# Fitting a minibinder to an archaeal nucleoside triphosphate pyrophosphatase

The starting design is an 85-residue minibinder that lies against a helix and neighbouring strands of its target, an archaeal nucleoside triphosphate pyrophosphatase.

Target sequence: MRILLASGSQRRGEILRHRFGRIDQVALTDVDETVPRAPISEQVKQVTSRKAQAVSLDDSYDVTVVADTLVEDPDDEQQALGKPSSREQATAMLLRLRGRRHRVWSATMVFARGEWYSSIENAIVEIGDFSDDALIELIESESWIGKAGGYDMAGAMGQYAQLVEGSESTVLGFTQSSLELLEDLQSLFSISRS

Starting binder sequence: MKKRKRKLILKYGDLEESVTLSSTVEEIDKILKAIKKLKPLGDDVIEEMAFRIIIALRMGDREELKKLIKFPAKHGVTVEIKEIN

The binder's helix 1 rests on the target helix around L188, while its helix 2 runs from target R113, past Y117, to the acidic pair E180 and D184. Every structure and binding outcome described here is a computational prediction, not a measurement. Each variant is compared with its parent, the best design up to that point.

## 1. E48S + F51I + I55K

Binder E48 forms a salt bridge with target R113. Binder F51 lies against target A112, R113, Y117 and L185, and binder I55 against Y117 and L181. Introducing these edits is predicted to lower binding sharply. The variant cannot be placed reliably on the target, so its contacts are unknown. Losing an aromatic ring while putting a charge beside nonpolar residues is a plausible cause. The parent stays.

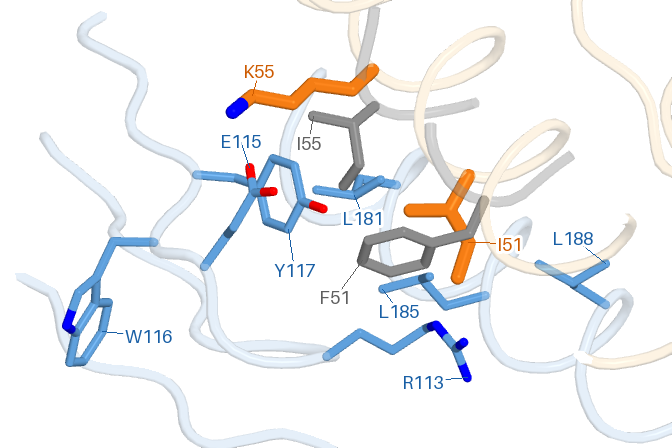
Binder edits F51I and I55K near target R113, Y117, L181 and L185, with old side chains gray, new ones orange and target residues blue. These views use one predicted model apiece and draw its polar contacts as dashes; the text counts only contacts that most of the models share.

## 2. R58H + M59I

Binder R58 leans on target L181 and pairs with the charges of E180 and D184. Binder M59 spreads over target Y117 to S119, S178 and L181. The edits appear to improve predicted binding, and this variant becomes the parent. H58 stays against E180 and L181 and hydrogen-bonds to D184, while I59 only grazes Y117 and S118. Binder F51 also reaches target F189. Shorter, less flexible side chains may let the helix seat better, though neither edit can be credited alone.

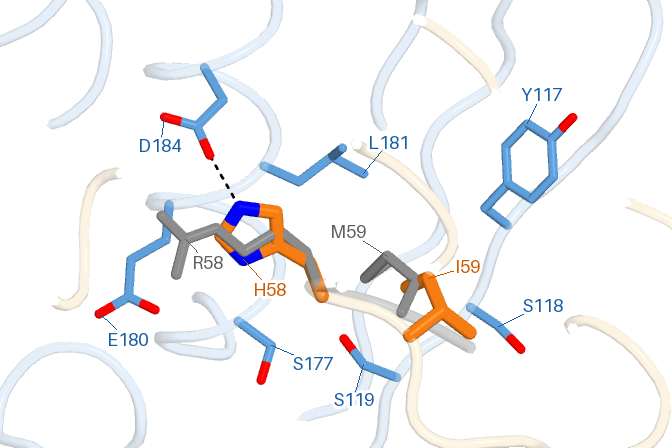
Binder edits R58H and M59I beside target Y117, E180, L181 and D184.

## 3. E48W + I55T + E64R

Binder E48 pairs with target R113, I55 touches Y117 and L181, and E64 rests on Y117. In this variant, predicted binding is greatly diminished. W48 lies against R113, T55 keeps Y117 but loses L181, and R64 hydrogen-bonds to the backbone of target W116. The binder shifts, drawing F51 away from target L188 and F189. The new contacts probably cannot repay the lost nonpolar packing, and the parent is kept.

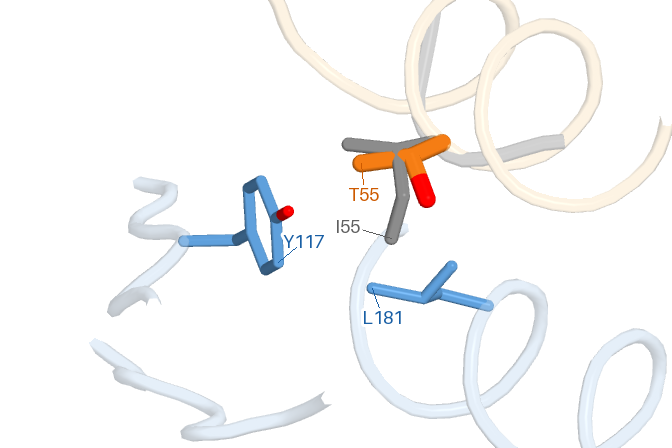
Binder edit I55T with target Y117 and L181.

## 4. D29N + E47Q + F51I

Binder D29 brushes target I191, and E47 pairs with R113 while touching L188 and S192. Binder F51 sits among target A112, R113, L185, L188 and F189. Introducing the edits is expected to lower binding, so they are dropped. N29 remains peripheral, neutral Q47 forms no salt bridge, and I51 no longer reaches A112 or L185. Binder R52 also comes close to the like charge of R113. Both the poorer filling and the altered charge balance could contribute.

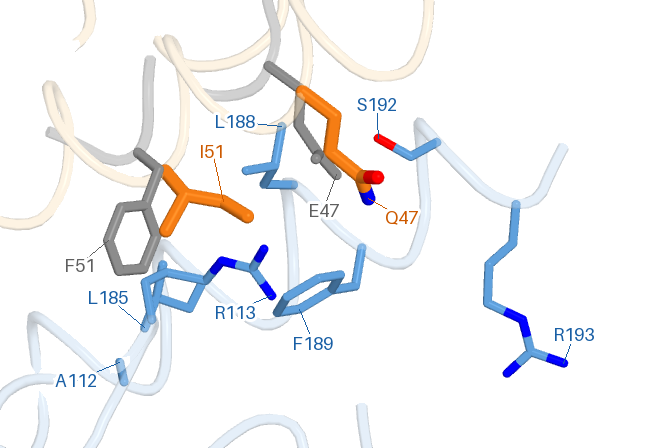
Binder edits F51I and E47Q among target A112, R113, L185, L188, F189 and S192.

## 5. E47D + K74E

Binder E47 meets target R113, L188 and S192, whereas binder K74 has no lasting contact with the target. The pair appears to have little effect on computed binding and is not adopted. D47 keeps the salt bridge and hydrogen-bonds to S192, and E74 stays clear of the interface. Either length of acidic side chain seems able to serve R113.

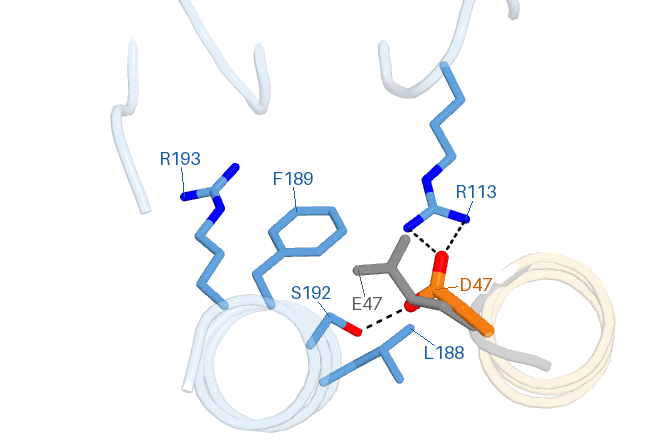
Binder edit E47D near target R113, L188 and S192.

## 6. E26F + F51R + I54T

Binder E26 lies off the interface, F51 occupies the hydrophobic patch beside target R113, and I54 touches target D184 and L188. Predicted binding of this variant is severely diminished, and the parent stands. No dependable binding arrangement emerges. In the parent's position, R51 would bring a positive charge into that patch, next to another arginine, and T54 would offer L188 less nonpolar surface. Either could be costly.

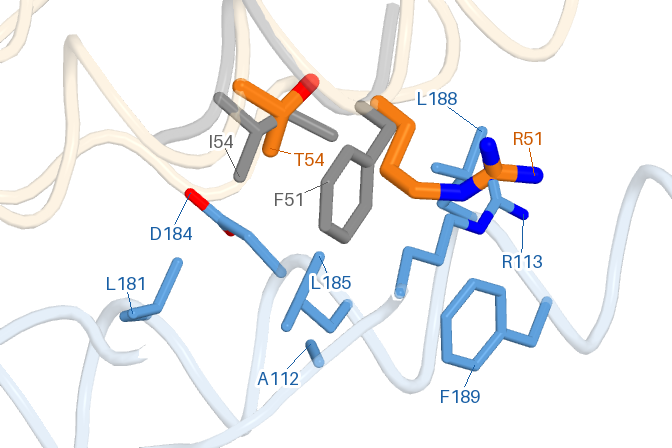
Binder edits F51R and I54T, laid onto the parent's pose, near target R113, D184, L185, L188 and F189.

## 7. E27I + I28T + E47D

Binder E27 makes no stable target contact, I28 lies along target D184, S187, L188 and I191, and E47 pairs with R113. Introducing these edits is predicted to raise binding, and all are carried forward in a new parent. I27 now rests on D184, and T28 hydrogen-bonds to the backbone of D184 while staying against S187 and L188. D47 engages R113 and S192. Since E47D changes little in variant 5, the gain probably comes from helix 1, which sheds a negative charge near an acidic surface and gains a hydrogen bond.

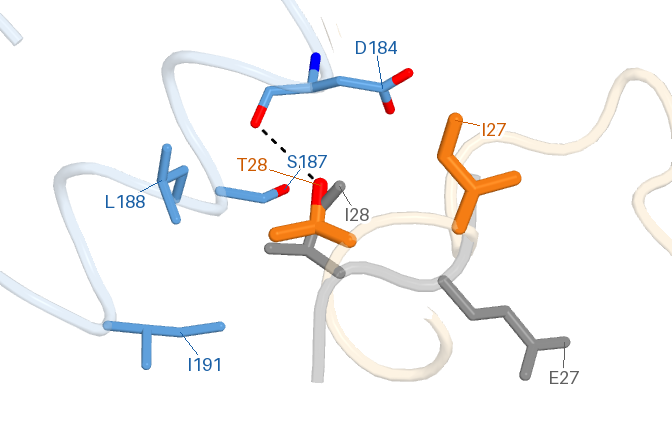
Binder edits I28T and E27I along target D184, S187, L188 and I191.

## 8. E26P + E48T

Binder E26 sits in a loop without a steady partner, and E48 forms its salt bridge with target R113. The edits appear to leave predicted binding about the same, so the parent remains. P26 settles against target D184 and S187 as binder I27 leaves D184, and T48 only skims R113. The salt bridge from position 48 may be dispensable while D47 is present, or the proline contact may offset its loss.

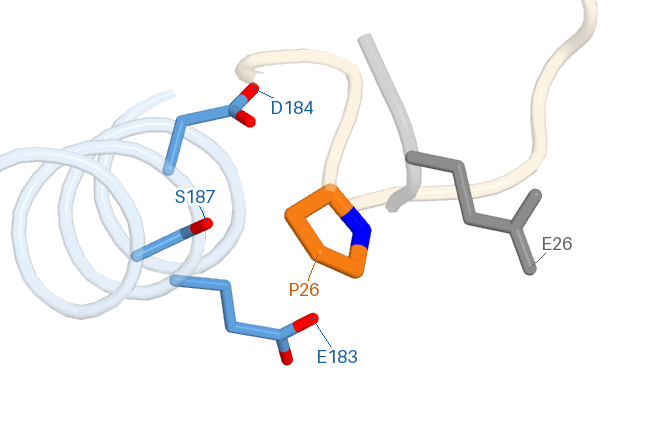
Binder edit E26P beside target E183, D184 and S187.

## 9. E48D + I59L

Binder E48 pairs with target R113, and I59 in this parent rests on target L181. The variant's modelled binding is diminished, and it is set aside. D48 preserves the salt bridge, and L59 touches Y117 and S177 as well as L181. However, binder F51 loses target F189 and binder L68 loses Y117. Leucine's different branching may nudge the binder out of place, so a wider local contact need not mean a better overall fit.

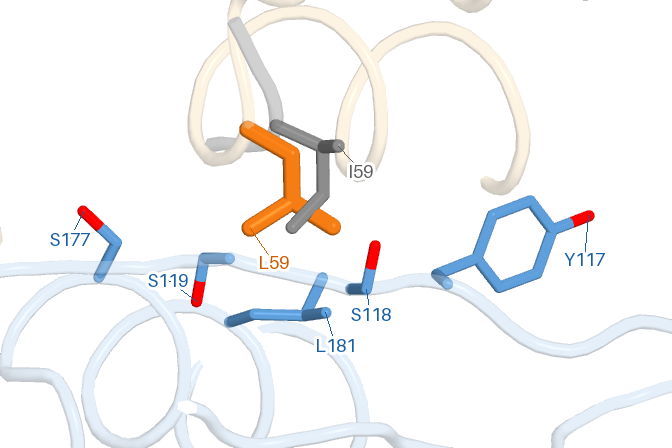
Binder edit I59L with target Y117, S177 and L181.

## 10. M1E + L32M + F51A

Binder M1 grazes target E180, L32 covers L188 and I191, and F51 spans the patch from A112 and Y117 to F189. Introducing the edits is predicted to lower binding, leaving the parent in place. E1 brushes target G166 and S167, M32 loses I191, and A51 touches only R113. Binder A50 and I54 pick up target L188 and L185 respectively, but probably cannot make up for the missing ring.

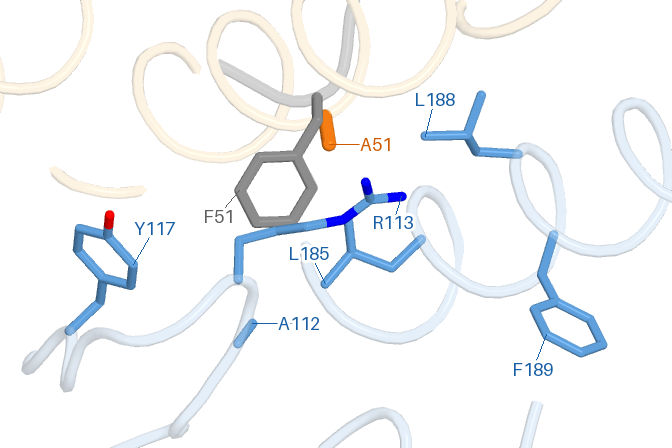
Binder edit F51A among target A112, R113, Y117, L185, L188 and F189.

## 11. L32K + I59V + E64S

Binder L32 lies on target L188 and I191, I59 on L181, and E64 on Y117. These edits appear to impair predicted binding and are not kept. K32 makes only glancing contact with the nonpolar pair, while V59 and S64 fall short of the target. Binder F51 also loses Y117. The likely cost is thinner packing at both ends of the interface.

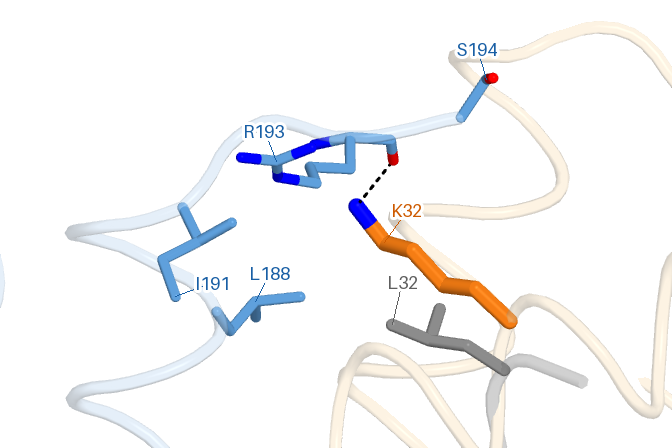
Binder edit L32K next to target L188 and I191.

## 12. I27E + D47E + H58R

Binder I27 touches target D184, D47 engages R113 and S192, and H58 hydrogen-bonds to D184. With these starting residues restored, computed binding is diminished, and the parent is retained. E27 makes no lasting contact, E47 keeps its salt bridge, and R58 again pairs with E180 and D184. Binder F51 and L68 lose target F189 and Y117 respectively. The recovered salt bridges apparently do not outweigh the lost packing, although the blame cannot be assigned to one edit.

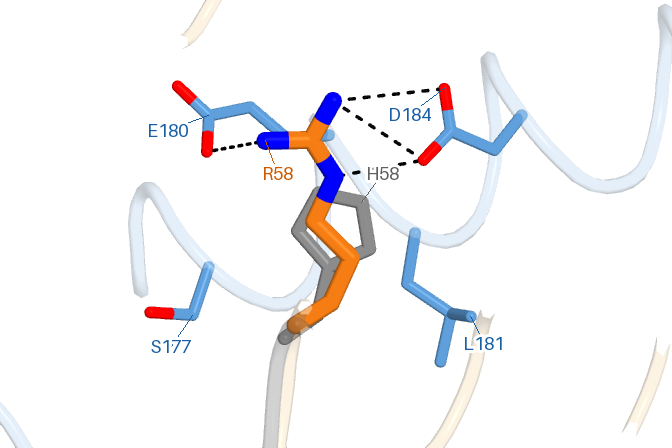
Binder edit H58R facing target E180, L181 and D184.

## 13. D47E + I59Y

Binder D47 bridges target R113 and S192, and I59 rests on L181. Introducing this pair is expected to lower binding substantially, so the parent stays. E47 keeps both polar interactions, and Y59 extends over target Y117 to S119 as well as L181, while binder F51 loses F189. Given the near equivalence of the two acids in variant 5, tyrosine is the likelier cause. Its bulk may prop the binder away from its best seat.

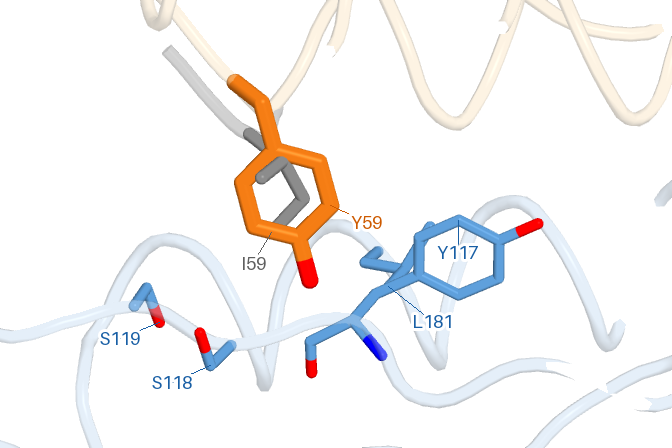
Binder edit I59Y against target Y117, S118, S119 and L181.

## 14. E48P + I54V

Binder E48 pairs with target R113, and I54 lies against target L188. The edits appear to impair modelled binding and are discarded. P48 scarcely meets R113, and V54 touches D184 instead of L188. Binder I27, L32 and L68 lose target D184, L188 and Y117 respectively. Proline may distort helix 2, and the shorter valine may leave L188 less well covered.

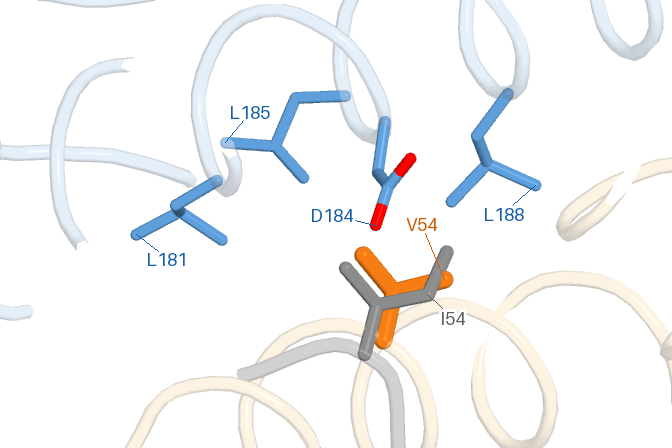
Binder edit I54V near target L181, D184, L185 and L188.

## 15. E48L + E64G

Binder E48 forms a salt bridge with target R113, and E64 lies against target Y117. Predicted binding is diminished in this variant, and the parent is unchanged. L48 only brushes R113, G64 has no side chain to offer, and the contacts of binder L68 with Y117 and F51 with F189 disappear. Because variant 8 tolerates losing the same salt bridge, glycine is a plausible culprit, perhaps by loosening helix 3.

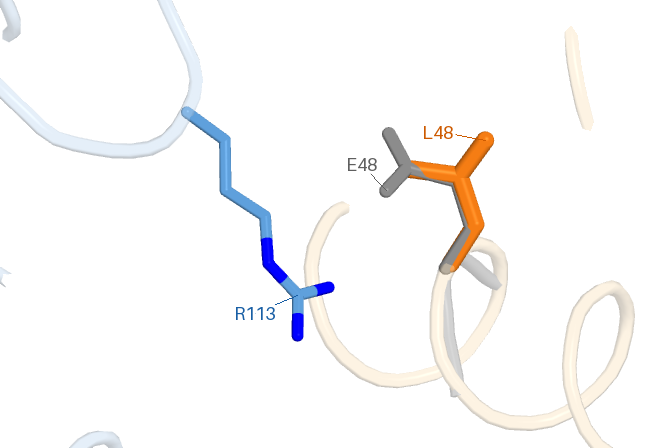
Binder edit E48L beside target R113.

## 16. K3R + F51H

Binder K3 forms a salt bridge with target E180, and F51 fills the patch lined by Y117, L185, L188 and F189. Introducing the edits is predicted to lower binding, so neither is kept. R3 has no steady partner. H51 hydrogen-bonds to target R113 and touches L185, but gives up A112, Y117, L188 and F189. A smaller, polar ring seems a poor match for this surface, and the lost salt bridge may add to the cost.

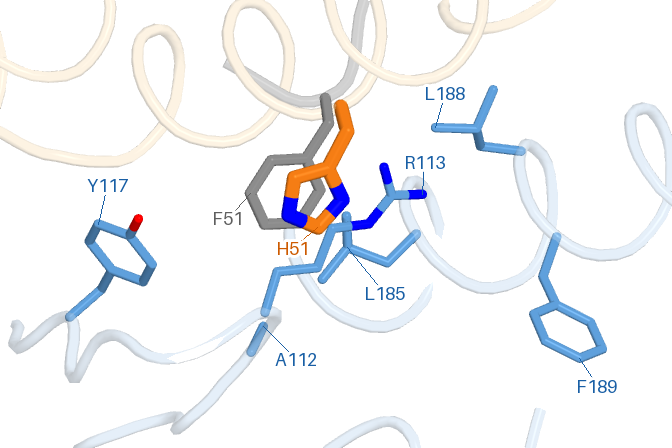
Binder edit F51H among target A112, R113, Y117, L185, L188 and F189.

## What the target wants from a binder

The best design is variant 7, which carries E27I + I28T + E47D + R58H + M59I. Its interface is modelled with confidence, and its predicted binding is far better than that of the starting design.

Final binder sequence: MKKRKRKLILKYGDLEESVTLSSTVEITDKILKAIKKLKPLGDDVIDEMAFRIIIALHIGDREELKKLIKFPAKHGVTVEIKEIN

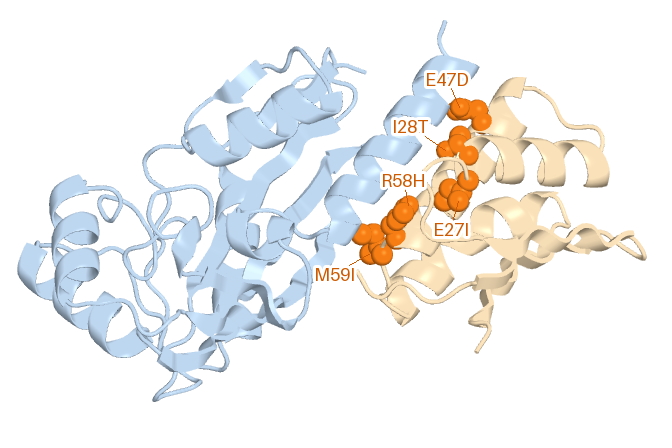
The final complex, with the target pale blue, the binder pale orange and side chains that differ from the start as orange spheres.

The predictions favor a nonpolar centre built on binder F51, which covers target A112, Y117, L185, L188 and F189. Every variant that replaces it fares worse, though always alongside other edits. Around it, binder L32 and I54 cover target L188, I55 meets Y117 and L181, and E64 and L68 flank Y117. At binder position 59, isoleucine is preferred, with the valine, leucine and tyrosine variants all falling behind.

At the rim, the predictions favor an acid at binder position 47 for target R113, while the second salt bridge, from E48, appears less essential. Along the target's acidic stretch, they favor K3 opposite E180 and the compact hydrogen-bonding residues T28 and H58 at D184, with an uncharged residue at 27.

They argue against charged, polar or undersized side chains in the nonpolar centre, bulk at position 59, and probably proline or glycine at helical positions 48 and 64. An added salt bridge or a broader local contact seems to be of little value when packing is lost elsewhere.